Designing an antibody Fv against a Rothia RelE/ParE family toxin

A phenylalanine in a loop, with an isoleucine and a threonine on a helix nearby, is the landmark of this binding site. The target is a RelE/ParE family toxin from a type II toxin-antitoxin system of Rothia, or possibly one domain of it.

Target sequence: MLIEYLNEELRLLAEDSSYKPKRFHPNLVRAYRKKLDIIITAPNEQSLRSFKSLRLEKLQGDRDGQYSIRLDSQFRLILRFKRVEPHKVAVLIEIVDYH

Starting Fv: VH: QVQLVQSGAEVKKPGASVKVSCKASGYTFTDYFMHWVRQAPGQRLEWMGDIYPGEGITGYNQKFKGRVTITRDTSASTAYMELSSLRSEDTAVYYCARFPFRPLDSWGQGTLVTVSS VL: DIVMTQSPLSLPVTPGEPASISCRSRQSNEGIFVASILAWYLQKPGQSPQLLIYKVSNRESGVPDRFSGSGSGTDFTLKISRVEAEDVGVYYCFQIYAGQGTFGGGTKLEIK

Folding the sequences together gives this model.
């Protein structure tokens, strides 16, 4: 899918090899990049559901219409999907601390 | 020190099948897509398909759908590409390549497959 | 279908001169898309391809700073500020879109 970043830090983590995040451990950055590789390679949202390791979950309440994927035991990536014909777009919103 | 070591050259007759192996080392094999790319003599690189080894999920170039099968053995850190119903046009060097954050950053040495009668 | 068009197909260059290689991404059935993971590879004679540039403009470790990538949307460029003899080979652009990988047709760089 095409990627759109709503958070500049998410874009820097994905696209700038020199970026040094202050609040994320290097292991989390590696996990984010691995999951991003899956999202980039996937043709649509349905194909992402077949990746059990993502634990793709539809969110409710204030995050209705949003999804989470697991980065590690502590952090989740929040995203949504949109369609800009003929393209499927994953809109990356933020990394959240589950604890 | 990522290394991708492929199986040796093969000579096949038309109508046969070939299975090329790619043994990975220096990284967690199950965490990264493995891609297969071929190059006929004097021709461009051609993408054949990929696999996510951790979950066995594959994608194929439609040109090869029905003739190509990509598999893996996670215990051996090895990916496989099998091409069936071989034709002389399938004579090529077949590469495996890893797809991490830096797409296709590591390539196998290539496996020459010659299809001749 | 996605088509990746490279130009020129053959690029003879005098050592020390600049070189520029173009890659254009088009959908075969009328569409414009934005590639976010465009990469450039050099295949030297008798070798496997090697990564030069990833995600449009990032140089791979060990790649000289005379190589630079740029572009957006459907049009991308690889530039070599001063060509050296070791730069001879075939250059390919590559992207993944909708689960499909696609290489450009290649640009053969030669010293004249």
């Amino acid at each position: 899918m095409l990627i759109e970043y709503l958070n500049e830090e998410l874009r820097l983590l994905a696209e700038d090899s020199s970026y040094k995040p202050k609040r994320f451990h290097p292991n989390l950055v590696r996990a984010y990049r691995k999951k991003l590789d899956i999202i980039i390679t996937a043709p649509n949202e349905q194909s992402l559901r077949s990746f059990k390791s993502l634990r793709l979950e539809k969110l409710q309440g204030d995050r209705d219409g949003q999804y989470s994927i697991r980065l590690d035991s502590q952090f989740r990536l929040i995203l949504r999907f949109k369609r800009v014909e003929p393209h499927k777009v994953a809109v990356l919103i933020e990394i959240v601390d589950y604890h | 020190q990522v290394q991708l070591v492929q199986s040796g050259a093969e000579v096949k007759k038309p109508g046969a099948s070939v299975k090329v192996s790619c043994k990975a080392s220096g990284y967690t094999f199950t965490d990264y897509f493995m891609h297969w790319v071929r190059q006929a003599p004097g021709q461009r690189l051609e993408w054949m398909g990929d696999i996510y080894p951790g979950e066995g999920i594959t994608g194929y170039n439609q040109k090869f759908k029905g003739r190509v099968t990509i598999t893996r053995d996670t215990s051996a850190s090895t990916a496989y590409m099998e091409l069936s119903s071989l034709r002389s046009e399938d004579t090529a060097v077949y590469y495996c390549a890893r797809f991490p954050f830096r797409p296709l950053d590591s390539w196998g040495q290539g496996t020459l497959v010659t299809v001749s009668s | 279908d996605i088509v990746m068009t490279q130009s020129p197909l053959s690029l003879p260059v005098t050592p020390g001169e600049p070189a520029s290689i173009s890659c254009r991404s088009r959908q075969s059935n009328e569409g414009i898309f934005v590639a976010s993971i465009l990469a450039w590879y050099l295949q030297k004679p008798g070798q496997s391809p090697q990564l030069l540039i990833y995600k449009v403009s990032n140089r791979e470790s060990g790649v000289p700073d005379r190589f630079s990538g740029s572009g957006s949307g459907t049009d991308f460029t690889l530039k070599i500020s001063r060509v050296e003899a070791e730069d001879v080979g075939v250059y390919y652009c590559f992207q993944i879109y909708a689960g499909q990988g696609t290489f450009g047709g290649g640009t053969k760089l030669e010293i004249k």

All structures and outcomes here are computed predictions, and none has been confirmed by experiment. H: and L: mark the binder's heavy and light chains, and residues without a prefix belong to the target. Numbering is sequential along each chain.

In the starting design, which is the first lead, H:Phe33, H:Tyr52 and H:Ile57 gather around that landmark, Phe51. CDR-H3 meets Asp37, and the light chain reaches Glu15 and His87.

Is H:F99S favourable or unfavourable for binding?

Result: Unfavourable, as modelled. H:Phe99 in CDR-H3 rests against Asp37, which the small serine hardly reaches. The hydrogen bond from the H:Phe101 backbone to Asp37 also disappears, suggesting that bulk here helps position the loop.

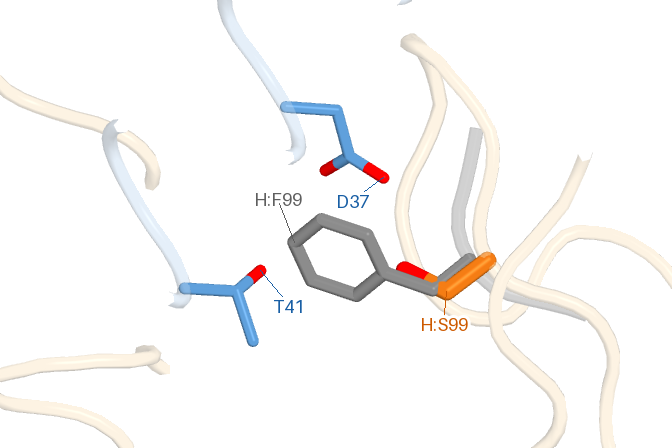
H:F99S near Asp37 and Thr41, with the old side chain gray, the new one orange and target residues blue. Only one of the repeated predictions is pictured each time, with dashes for its possible hydrogen bonds; the discussion ignores those that don't recur across predictions.

I only have budget for designs that improve binding. Does H:F33I/L:I37Q qualify?

Result: It doesn't; predicted binding goes down. In CDR-H1, isoleucine keeps the contacts of H:Phe33 with Ile38 and Thr41 but loses Phe51. L:Gln37 still lies against Ile40, while L:Gly99 loses its backbone hydrogen bond to Thr41. Either mutation could be responsible.

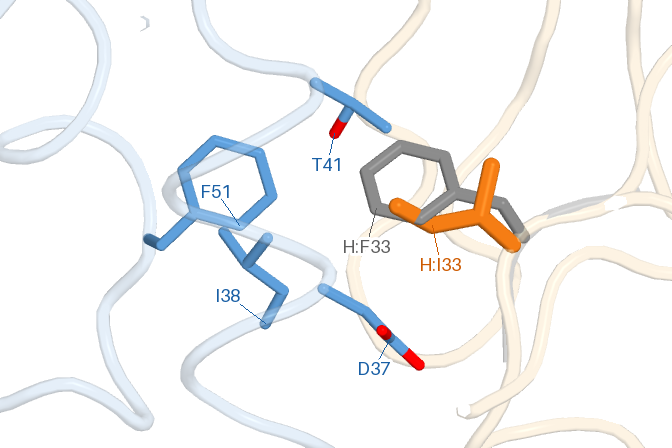
H:F33I with Asp37, Ile38, Thr41 and Phe51.

Is H:F99Y/L:Y54A likely to harm binding?

Result: Yes, it is predicted to be harmful. H:Tyr99 only grazes Asp37, Ile40 and Thr41, so its added hydroxyl may fit poorly. In the framework, alanine removes the hydrogen bond from L:Tyr54 to Ser17, another possible cost.

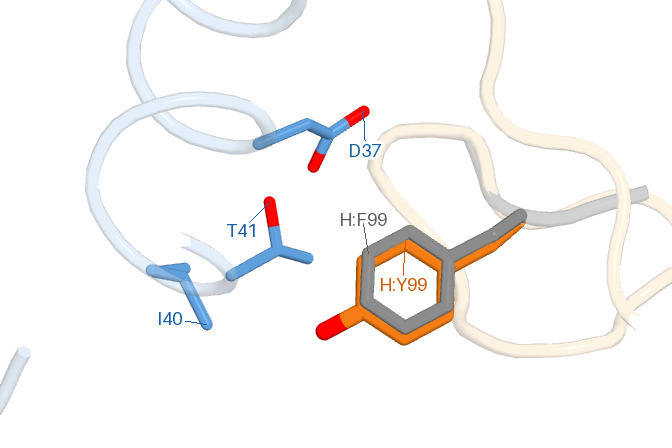
H:F99Y with Asp37, Ile40 and Thr41.

If I introduce H:F33L/L:I32T/L:Y54T, does binding go down?

Result: Yes, predicted binding drops sharply. H:Leu33 keeps Thr41 but loses Ile38 and Phe51. The threonines give up a faint His87 contact and the Ser17 hydrogen bond, and the H:Phe101 backbone releases Asp37. These losses may add up.

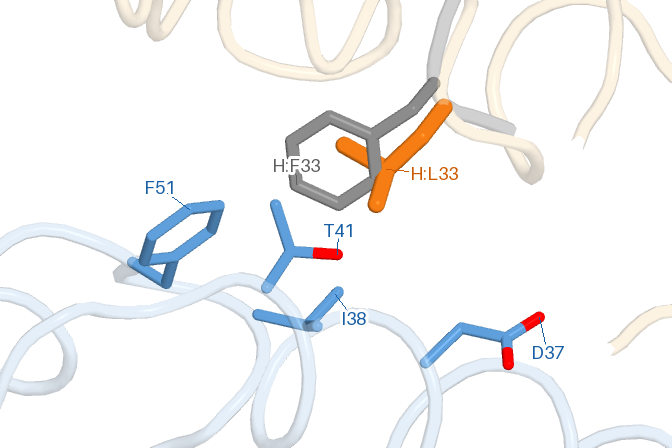
H:F33L with Asp37, Ile38, Thr41 and Phe51.

Would you call H:Y52R/H:F101K favourable or unfavourable?

Result: Strongly unfavourable in the prediction. In the current lead, H:Tyr52 covers Ile38 and Phe51, and H:Phe101 lies against Ala14 and Arg33. The mutant cannot be placed reliably, so its contacts are unknown. Positive charges plausibly suit neither the nonpolar patch nor the neighbourhood of Arg33.

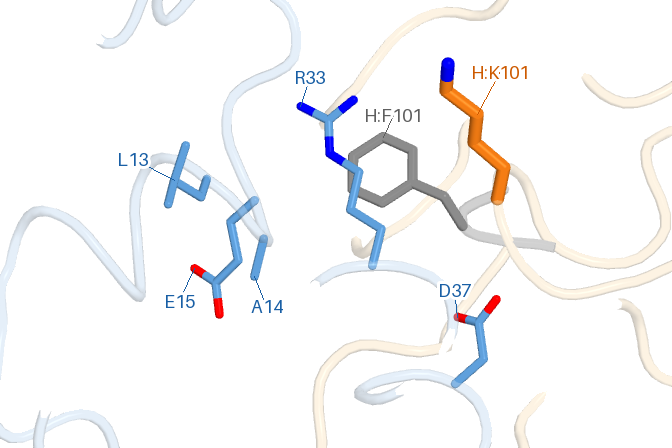
H:F101K laid onto the earlier design's pose, with Leu13, Ala14, Glu15, Arg33 and Asp37.

Does H:I57L/L:F33I/L:G99Y qualify for a budget reserved for better binders?

Result: It doesn't; modelled binding falls. H:Leu57 and L:Ile33 keep roughly the old contacts. L:Tyr99 retains the backbone bond to Thr41 and adds packing on Thr41, Ala42, Pro43, Ser47 and Phe51. However, H:Glu55 loses its hydrogen bonds to Ser53, which may outweigh the added surface.

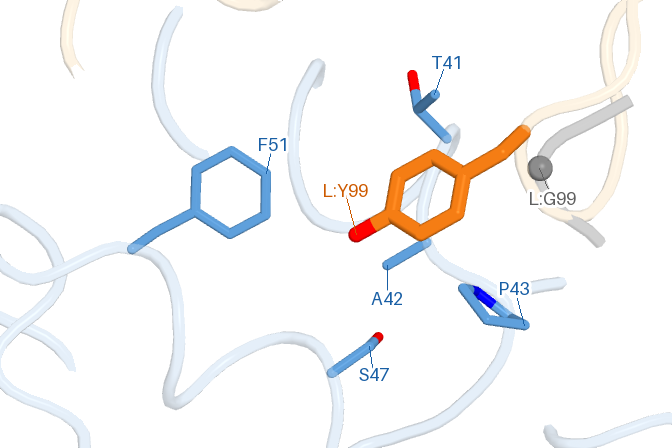
L:G99Y with Thr41, Ala42, Pro43, Ser47 and Phe51.

Is L:F33N likely to be harmful to binding?

Result: No, it is predicted to help, and this design becomes the current lead. The CDR-L1 phenylalanine only brushes His87, and the asparagine only brushes Leu2, so these contacts do not explain the gain. A polar side chain may simply suit this loop position better.

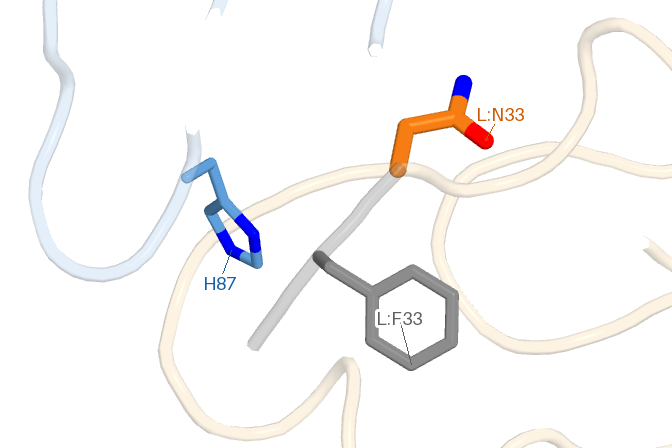
L:F33N with His87.

So if I introduce H:P100H/H:F101K/L:I32V, does binding fall?

Result: Yes, the computed drop is large. H:Lys101 loses the ring's Ala14 contact and the backbone bond to Asp37, and its charge sits close to Arg33, where repulsion is likely. H:His100, like the proline, scarcely meets Asp37, and L:Val32 keeps His87 but loses Leu2. The lysine is a suspect, though it is never tested alone.

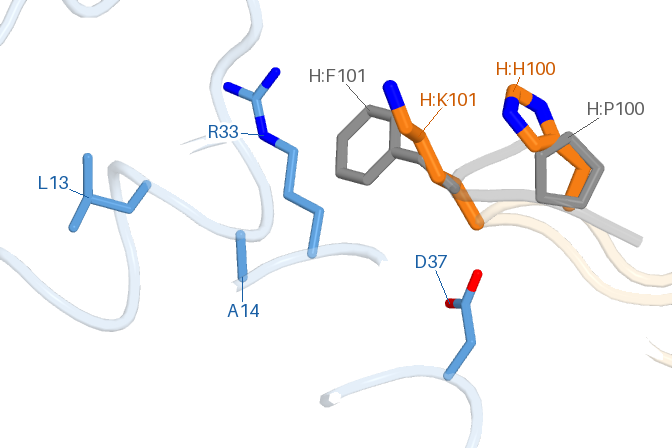
H:F101K and H:P100H with Leu13, Ala14, Arg33 and Asp37.

Is the effect of H:I57S favourable or unfavourable?

Result: Strongly unfavourable for predicted binding. H:Ile57 in CDR-H2 lies across Ser50 and Phe51. Serine keeps only Phe51, and H:Glu55 loses its hydrogen bond to the Ser53 side chain. This single mutation suggests that nonpolar bulk matters here.

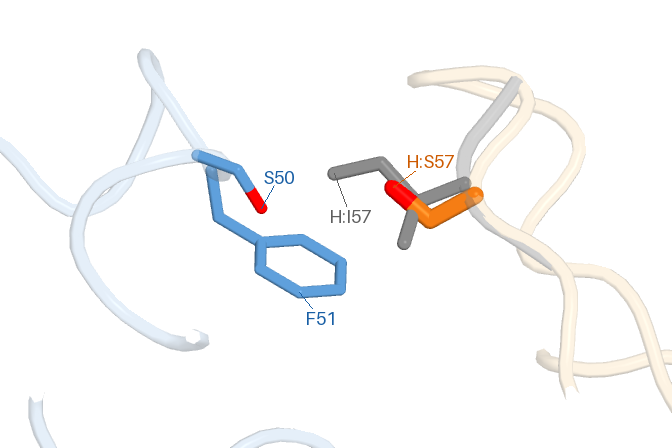
H:I57S with Ser50 and Phe51.

I can only pay for improved binding. Does H:F101W/L:N29L/L:A35S qualify?

Result: It qualifies; predicted binding rises, and all three mutations join the current lead. H:Trp101 keeps the phenylalanine's contacts, reaches Ser17 and hydrogen bonds to the Ala14 backbone, as its ring NH allows.

Both CDR-L1 positions previously lack steady contact. Now L:Leu29 meets His87, while L:Ser35 pairs backbone to backbone with Ile3 in a target strand, rests on Tyr5 and hydrogen bonds to Glu15. The credit cannot be divided among them.

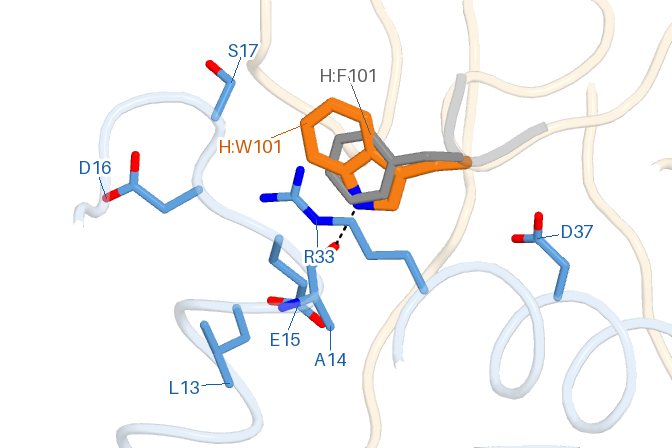
H:F101W with Ala14, Ser17, Arg33, Asp37 and neighbouring target residues.

Is H:Y52F/L:A98E likely to hurt binding?

Result: No, it is predicted to be neutral, and the current lead stays. H:Phe52 covers Ile38 and Phe51 as tyrosine does, so that packing seems not to need the hydroxyl. In CDR-L3, L:Glu98 trades alanine's faint Pro43 contact for a salt bridge with Lys88, without a net gain for the pair.

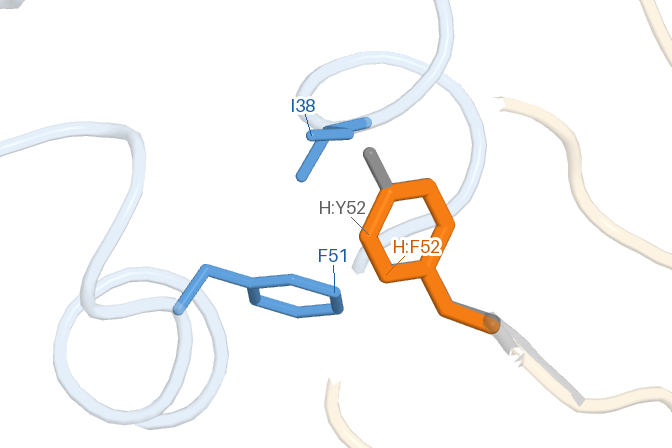
H:Y52F with Ile38 and Phe51.

If I introduce H:P100E/L:A98E, does binding go down?

Result: No, modelled binding goes up, and both mutations enter the current lead. L:Glu98 again bridges to Lys88, while H:Glu100, like proline, only skims Asp37. L:Lys55 gains a hydrogen bond to the Ala14 backbone as H:Trp101 loses its packing there. The same salt bridge appears in the preceding, neutral design, so it may not explain the gain alone.

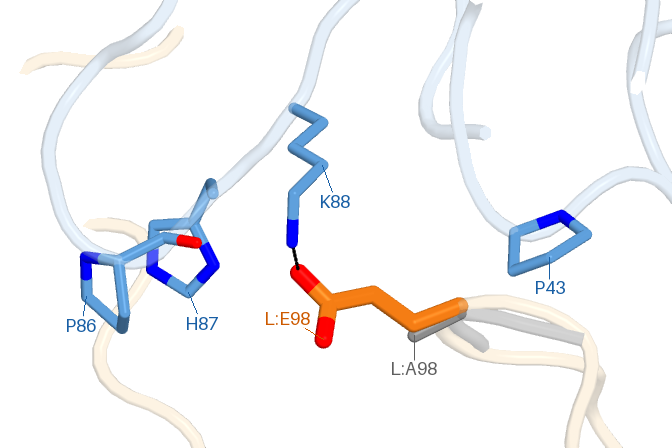
L:A98E with Pro43, Pro86, His87 and Lys88.

Is H:F33L/H:I57V/H:F99W favourable or unfavourable for binding?

Result: Neither; the prediction looks neutral, and the current lead stays. H:Leu33 trades Ile38 and Phe51 for Asp37, and H:Val57 keeps Ser50 and Phe51. H:Trp99 adds a hydrogen bond to Asp37 and extends to Ile40 and Thr41, perhaps offsetting what leucine loses.

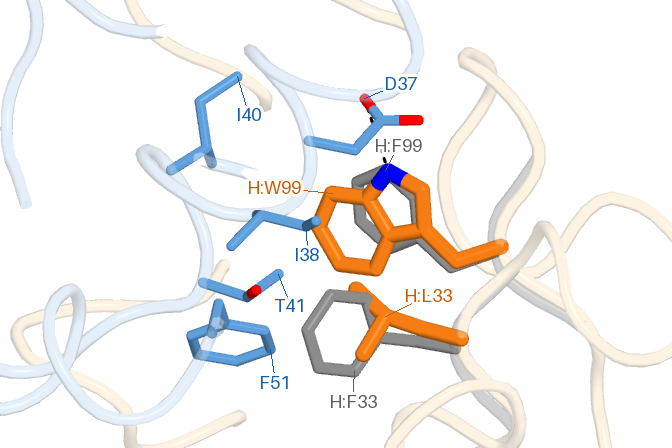
H:F33L and H:F99W with Asp37, Ile38, Ile40, Thr41 and Phe51.

With funds only for stronger binders, should I choose H:Y32W/H:D50E/H:Y52N?

Result: No; expected binding falls steeply. H:Trp32 still leans on Lys34, and H:Glu50 remains marginal at Thr41. H:Asn52 keeps Phe51 but loses Ile38, and some CDR-L1 contacts with His87 and Val89 disappear. Losing the H:Tyr52 ring is a plausible cause, though it is not isolated.

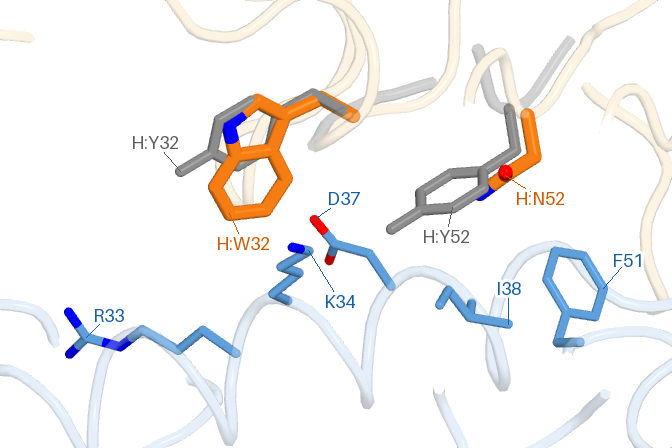
H:Y52N and H:Y32W with Arg33, Lys34, Asp37, Ile38 and Phe51.

Is H:D31Q/L:S35D likely to be harmful?

Result: Yes, it is predicted to be very harmful. Glutamine removes the salt bridge between H:Asp31 and Lys34, L:Asp35 loses serine's contacts with Ile3, Tyr5 and Glu15, and the binder shifts on the target. Repulsion from Glu15 may compound the lost salt bridge.

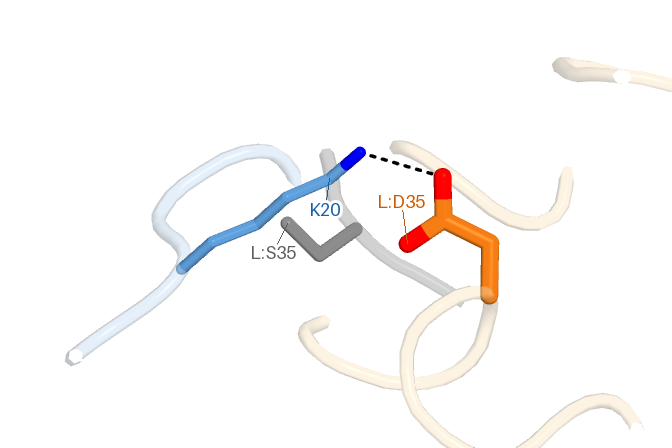
L:S35D with Lys20, the old binder laid onto the new pose.

The best design overall carries H:P100E/H:F101W/L:N29L/L:F33N/L:A35S/L:A98E and is predicted to bind far better than the start.

Final Fv: VH: QVQLVQSGAEVKKPGASVKVSCKASGYTFTDYFMHWVRQAPGQRLEWMGDIYPGEGITGYNQKFKGRVTITRDTSASTAYMELSSLRSEDTAVYYCARFEWRPLDSWGQGTLVTVSS VL: DIVMTQSPLSLPVTPGEPASISCRSRQSLEGINVSSILAWYLQKPGQSPQLLIYKVSNRESGVPDRFSGSGSGTDFTLKISRVEAEDVGVYYCFQIYEGQGTFGGGTKLEIK

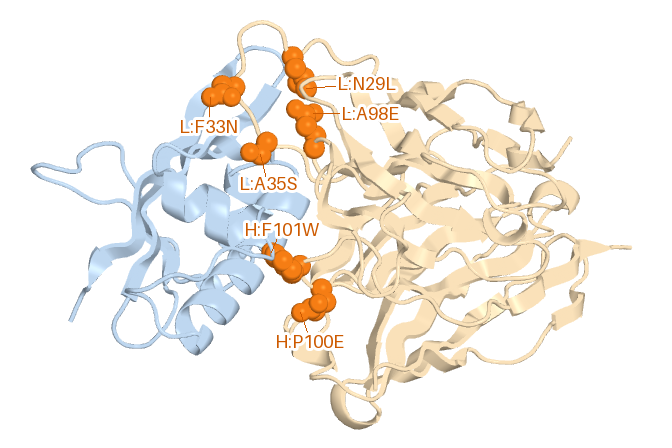
The final complex, with the target pale blue, the binder pale orange and side chains that differ from the start as orange spheres.

The predictions favour nonpolar cover over Ile38, Thr41 and Phe51: phenylalanine at H:33, an aromatic ring at H:52 and an aliphatic side chain such as isoleucine at H:57. Beside Asp37 they favour phenylalanine at H:99, with tryptophan tolerated in one combination. The best design also has tryptophan at H:101, between Ala14 and Arg33.

Around this core, the favoured pattern pairs acids at H:31 and L:98 with Lys34 and Lys88, and keeps H:Glu55 bonded to Ser53. In CDR-L1 it has asparagine at L:33, leucine at L:29 against His87 and serine at L:35 beside Ile3 and Glu15. Several of these choices, like glutamate at H:100, are supported only in combination.

The predictions argue against serine at H:57 or H:99. Less directly, they disfavour losing the ring at H:52, putting a positive charge beside Arg33 and putting a negative one beside Glu15.